Scientist: The target is a bacterial hemerythrin-like domain-containing protein: MALLNWNDNLSVRIPSIDEQHKVLINMINSLQDAMSSGDSRAVLGDIFDGLLKYTDQHFTYEEALFAEHGYPETEDHTREHKAFVSKVTDLHKQFTGSSNFMIGVDVMKFLTDWLVNHIQGVDAKYSDHLLSKGVR

The starting nanobody, numbered sequentially, is: QVQLQESGGGLVQAGGSLRLSCAASGYTSSPDIMGWYRQAPGKEREFVAAINRKGIIDYADSVKGRFTISRDNAKNTVYLQMNSLKPEDTAVYYCAAVYRENLGEIYWGQGTQVTVSS

Colleague: Every structure and effect on binding here is computed, not measured.

Scientist: Does mutating the binder with Tyr59His and Glu105Lys disrupt association?

Colleague: No, predicted association improves, making this variant the template. In CDR2, His59 only grazes target Ser99, as tyrosine did. In CDR3, Lys105 gives up glutamate's salt bridge to target Lys109, while binder Leu103 gains packing against target Met35. These contacts don't clearly explain the improvement.

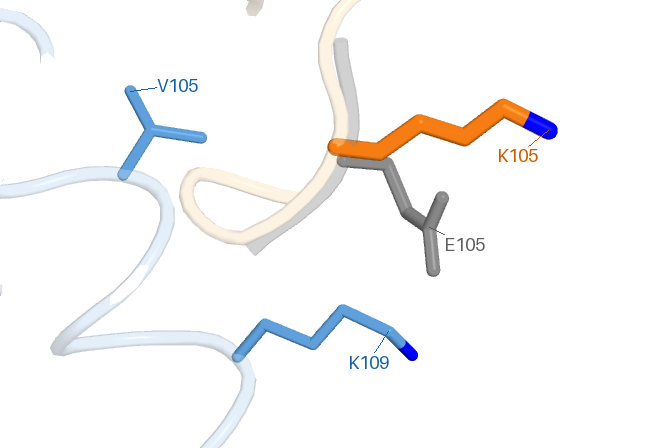
Glu105Lys near target Val105 and Lys109, with old side chains gray, new ones orange and target residues blue. These views use one predicted model apiece and draw its polar contacts as dashes; the discussion ignores those that don't recur across predictions.

Scientist: Do Asp58Glu, Gly104Arg and Ile106Met bring stronger binding?

Colleague: No, predicted binding weakens, so the template stays. Glu58 and Met106 keep their predecessors' contacts. Arg104 adds packing and a salt bridge to target Asp113, but sits near the like-charged target Lys109. No single mutation can be blamed.

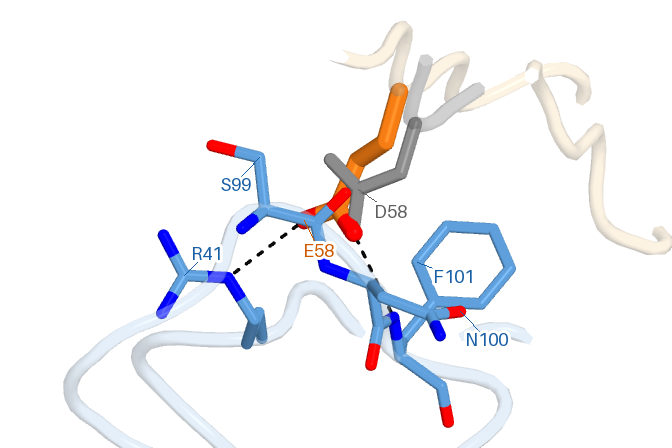
Asp58Glu beside target Arg41, Ser99, Asn100 and Phe101.

Scientist: True or false: Asp58Ser, His59Gln and Arg100Tyr make a weaker binder.

Colleague: True, it is predicted to be far weaker, with no reliable placement on the target. His59 and Arg100 were marginal contacts, but Asp58 formed a salt bridge with target Arg41 and hydrogen-bonded to the backbone of target Asn100 and Phe101. Short, neutral serine probably cannot do both.

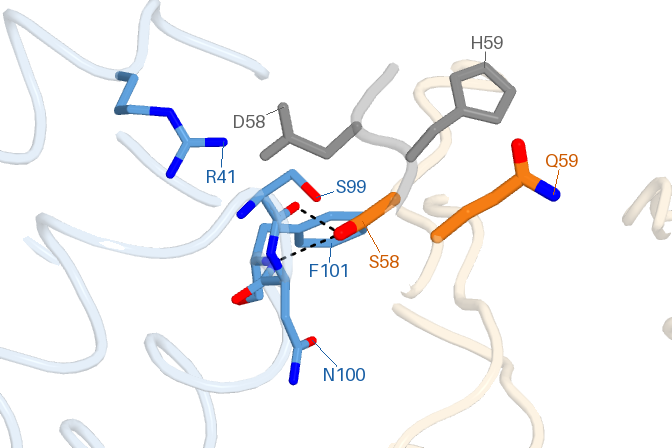
Asp58Ser and His59Gln near target Arg41, Ser99, Asn100 and Phe101.

Scientist: Does the variant with Arg53Thr and Ile106Val lose affinity?

Colleague: Yes, predicted affinity falls sharply, and the binding position is uncertain. In the template, Arg53 hydrogen-bonds to the backbone of target Ser36, and Ile106 rests against target Met102 and Val105. The smaller valine may cover that hydrophobic patch less well.

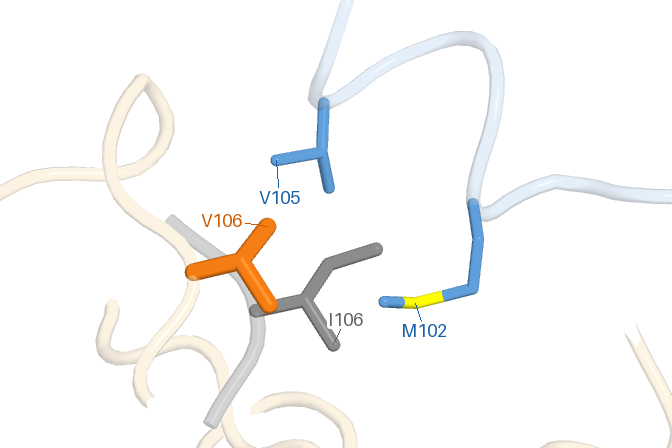
Ile106Val beside target Met102 and Val105.

Scientist: Do Asp32Asn and Gly104Arg disrupt association?

Colleague: No, predicted association improves, and this becomes the template. In CDR1, Asn32 trades a hydrogen bond with target Ser36 for one with the backbone of target Met35. Where glycine hardly reached, Arg104 lies against target Leu3, Met108, Lys109 and Thr112 and pairs with target Asp113. A long chain with a positive tip seems suited there, though the two mutations aren't separated.

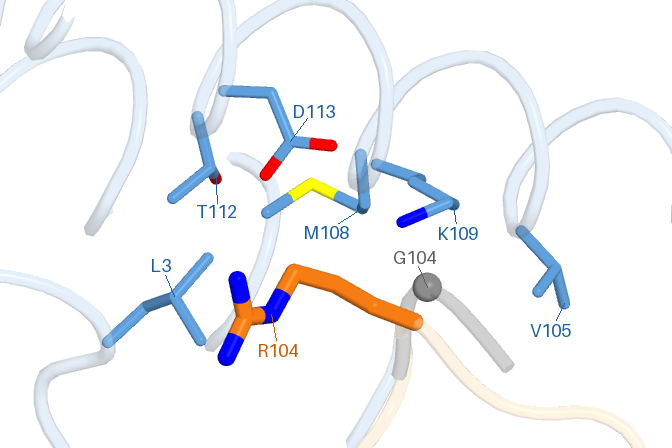
Gly104Arg among target Leu3, Val105, Met108, Lys109, Thr112 and Asp113.

Scientist: Do Arg104Tyr and Ile106Lys strengthen binding?

Colleague: No, modelled binding weakens. Tyr104 hydrogen-bonds to target Ala2 and Gln32 but loses the salt bridge to target Asp113. Lys106 keeps isoleucine's packing partners and pairs with target Asp106. The new polar contacts apparently don't make up for what is lost.

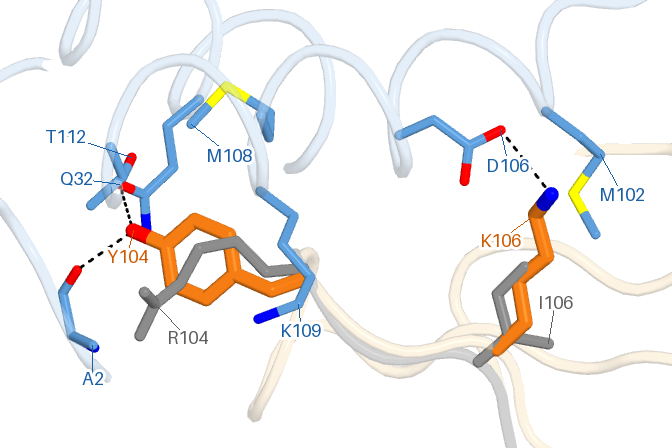
Arg104Tyr and Ile106Lys near target Ala2, Gln32, Met102, Asp106, Met108, Lys109 and Thr112.

Scientist: True or false: Arg53Lys and Arg100Gly make a weaker binder.

Colleague: False; predicted binding barely shifts, and the template stays. Arg53 only skims the target in this template, whereas Lys53 hydrogen-bonds to the backbone of target Ser36. Gly100 loses arginine's hydrogen bonds to that same serine. The changes may cancel, or both may matter little.

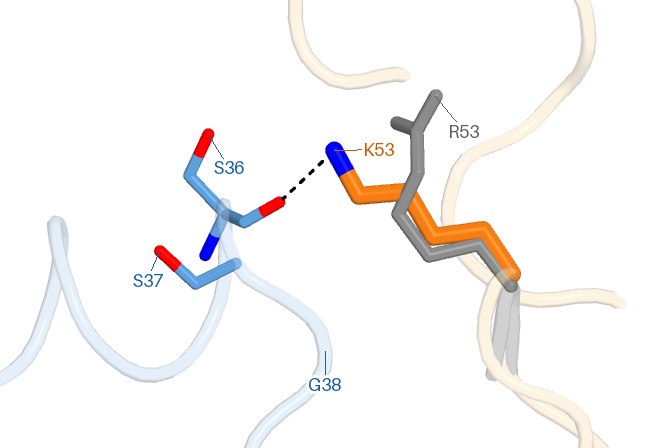
Arg53Lys beside target Ser36, Ser37 and Gly38.

Scientist: Does the variant with Ile33Met, Arg53Val and Asp58Glu lose affinity?

Colleague: No, it gains predicted affinity and becomes the template. Met33 keeps isoleucine's contacts with target Phe101 and Met102 and also reaches target Met35. Val53 remains peripheral. Glu58 preserves the salt bridge and backbone hydrogen bonds while adding packing against target Arg41. The longer side chains at 33 and 58 may fit more snugly, but neither is tested alone.

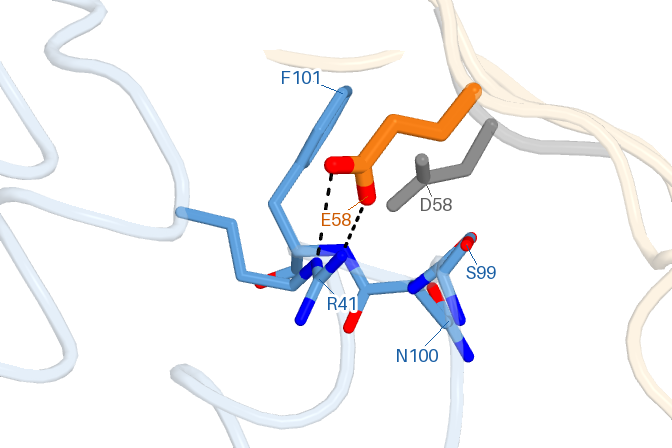
Asp58Glu beside target Arg41, Ser99, Asn100 and Phe101.

Scientist: Do Asn52Phe and Glu58Tyr disrupt association?

Colleague: Yes, predicted association is severely disrupted, and no dependable arrangement emerges. Phenylalanine cannot make Asn52's hydrogen bond to the backbone of target Gly38, and tyrosine lacks the charge to pair with target Arg41. Both rings could also crowd the interface.

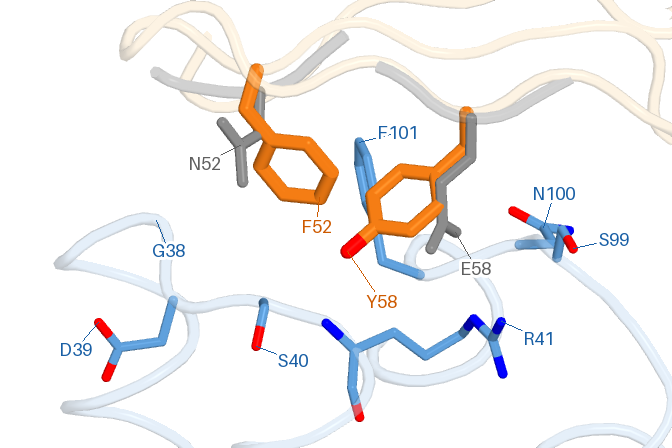
Glu58Tyr and Asn52Phe, laid onto the template's pose, near target Gly38, Arg41, Asn100 and Phe101.

Scientist: Do Arg104His and Ile106Val bring stronger binding?

Colleague: No, predicted binding is much weaker. His104 retains packing against target Met108 and Lys109 but loses target Leu3, Thr112 and Asp113. Val106 keeps target Val105 but loses target Met102. Both replacements seem too short.

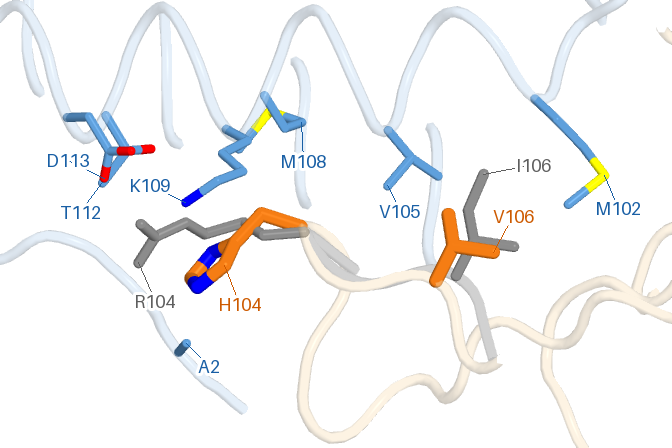
Arg104His and Ile106Val near target Met102, Val105, Met108, Lys109, Thr112 and Asp113.

Scientist: True or false: Val53Arg, Glu58Asp and Arg104Phe make a weaker binder.

Colleague: True, far weaker in the prediction. Arg53 gains contact with target Ser37, but Asp58 keeps only the salt bridge. Phe104 still covers target Leu3, Met108 and Thr112, yet cannot pair with target Asp113. Since Arg53 and Asp58 served in earlier templates, phenylalanine is the likeliest cause.

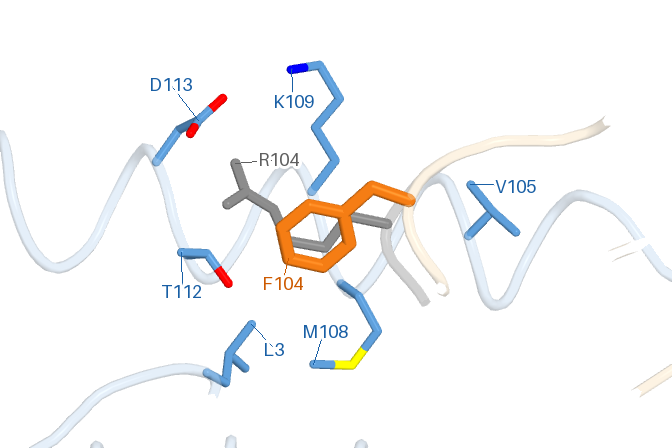
Arg104Phe near target Leu3, Met108, Lys109, Thr112 and Asp113.

Scientist: Does the variant with Asn52Ser and Arg104Ala lose affinity?

Colleague: Yes, predicted affinity drops steeply, and where the binder sits is unclear. Serine may be too short to replace Asn52 against target Gly38 and Phe101, while alanine has neither arginine's reach nor its charge.

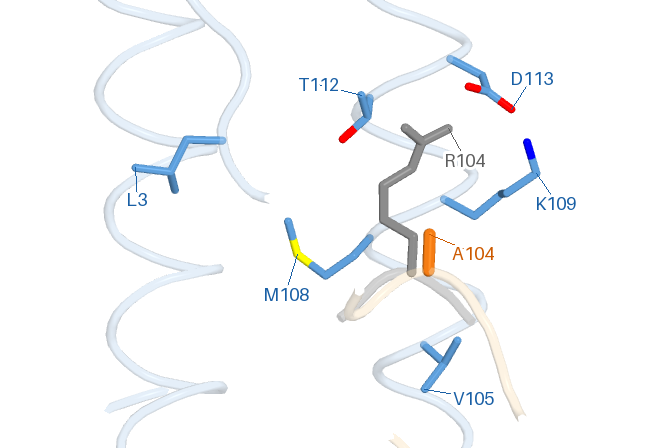
Arg104Ala near target Leu3, Met108, Lys109, Thr112 and Asp113.

Scientist: Do Asn32Gln and Glu58Asn disrupt association?

Colleague: Yes, severely, according to the prediction. The binder's Gln32 keeps its hydrogen bond to the backbone of target Ser36 and adds packing. Asn58 bonds to the backbone of target Ser99 instead of Asn100 and Phe101, and loses the salt bridge to target Arg41. That again suggests position 58 needs an acid.

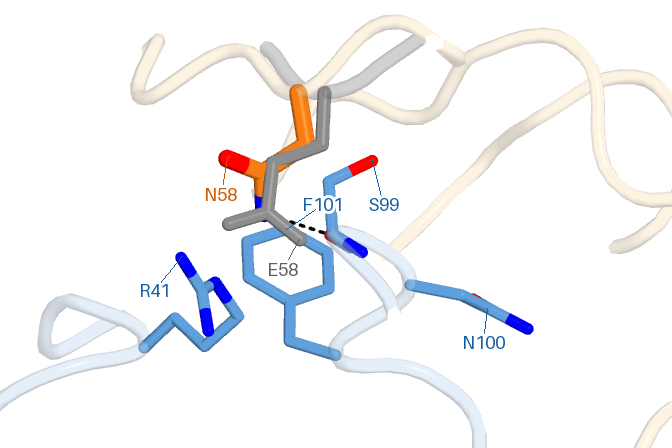
Glu58Asn beside target Arg41, Ser99, Asn100 and Phe101.

Scientist: Do Leu103Gly and Ile106Ala strengthen binding?

Colleague: No, modelled binding weakens greatly. Gly103 gives up leucine's packing against target Gln32, Met35 and Ser36, and Ala106 loses target Val105. Binder Met33 also loses two packing partners. Trimming these side chains probably leaves hydrophobic surface poorly covered.

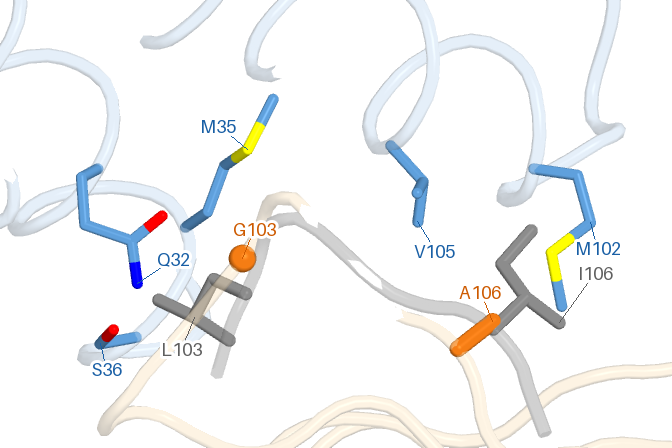
Leu103Gly and Ile106Ala near target Gln32, Met35, Ser36, Met102 and Val105.

Scientist: True or false: Val98Ala, Arg100Tyr and Leu103Arg make a weaker binder.

Colleague: True, it is predicted to be much weaker. Ala98 only brushes target Val105, which valine packed against, and Arg103 finds no stable partner. Tyr100 leaves target Ser36 to lie against target Met35 and Val105, apparently without compensating for the lost packing.

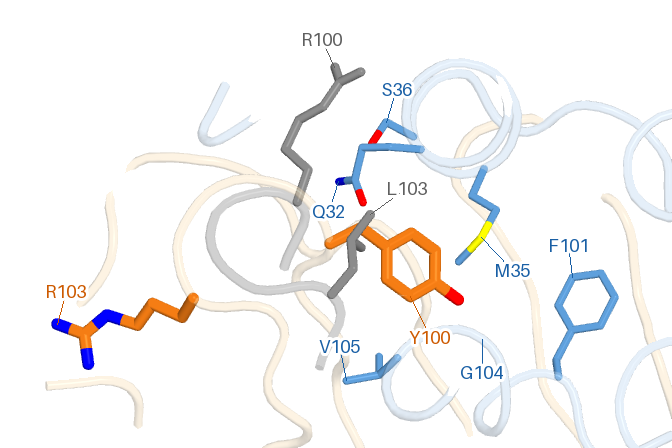
Arg100Tyr and Leu103Arg, with the old binder laid onto the new pose, near target Gln32, Met35, Ser36 and Val105.

Scientist: Does the variant with Val53Leu and Arg104Ala lose affinity?

Colleague: Yes, predicted affinity falls, so the template stays. Leu53 is as peripheral as valine, while Ala104 keeps only target Met108 and Lys109, pointing to arginine's removal as the cause. The loss is milder than when Asn52Ser accompanied Arg104Ala, suggesting that Asn52 matters too.

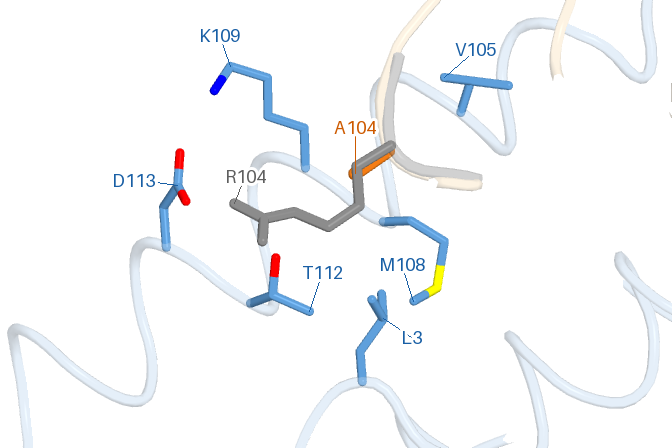
Arg104Ala near target Leu3, Met108, Lys109, Thr112 and Asp113.

Scientist: Which design is best overall?

Colleague: The template carrying Asp32Asn, Ile33Met, Arg53Val, Asp58Glu, Tyr59His, Gly104Arg and Glu105Lys. It is predicted to bind far better than the start, with a confidently modelled interface: QVQLQESGGGLVQAGGSLRLSCAASGYTSSPNMMGWYRQAPGKEREFVAAINVKGIIEHADSVKGRFTISRDNAKNTVYLQMNSLKPEDTAVYYCAAVYRENLRKIYWGQGTQVTVSS

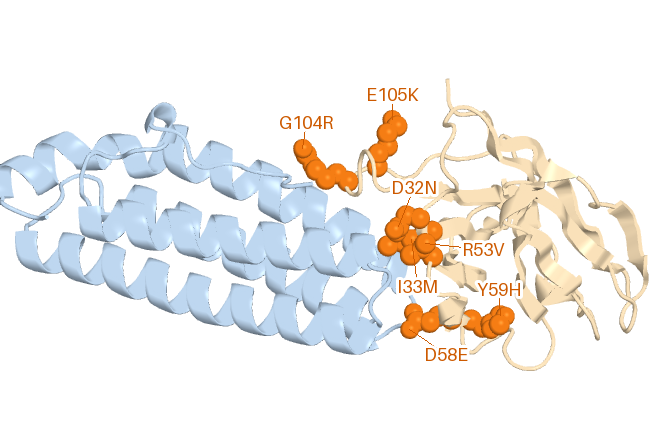
The final complex, with the target pale blue, the binder pale orange and side chains that differ from the start as orange spheres.

Scientist: What does this target want from a binder?

Colleague: The predictions favor hydrophobic cover over the target's helical Met35, Phe101, Met102 and Val105, supplied by binder Met33, Val98, Leu103 and Ile106, with help from Ala50 and framework Tyr37.

Around that patch, they favor an acid at binder position 58, facing target Arg41 and the backbone of Asn100 and Phe101, and arginine at 104, stretching across target Met108 and Thr112 to Asp113. Binder Asn52 appears worth keeping against target Gly38, and Lys54 pairs with target Asp39, though it is never varied. Position 53 seems more tolerant.

They disfavor neutralizing position 58, replacing Arg104 with a ring or a short side chain, and shrinking Leu103 or Ile106. Because the mutations always come in groups, each of these preferences is an inference.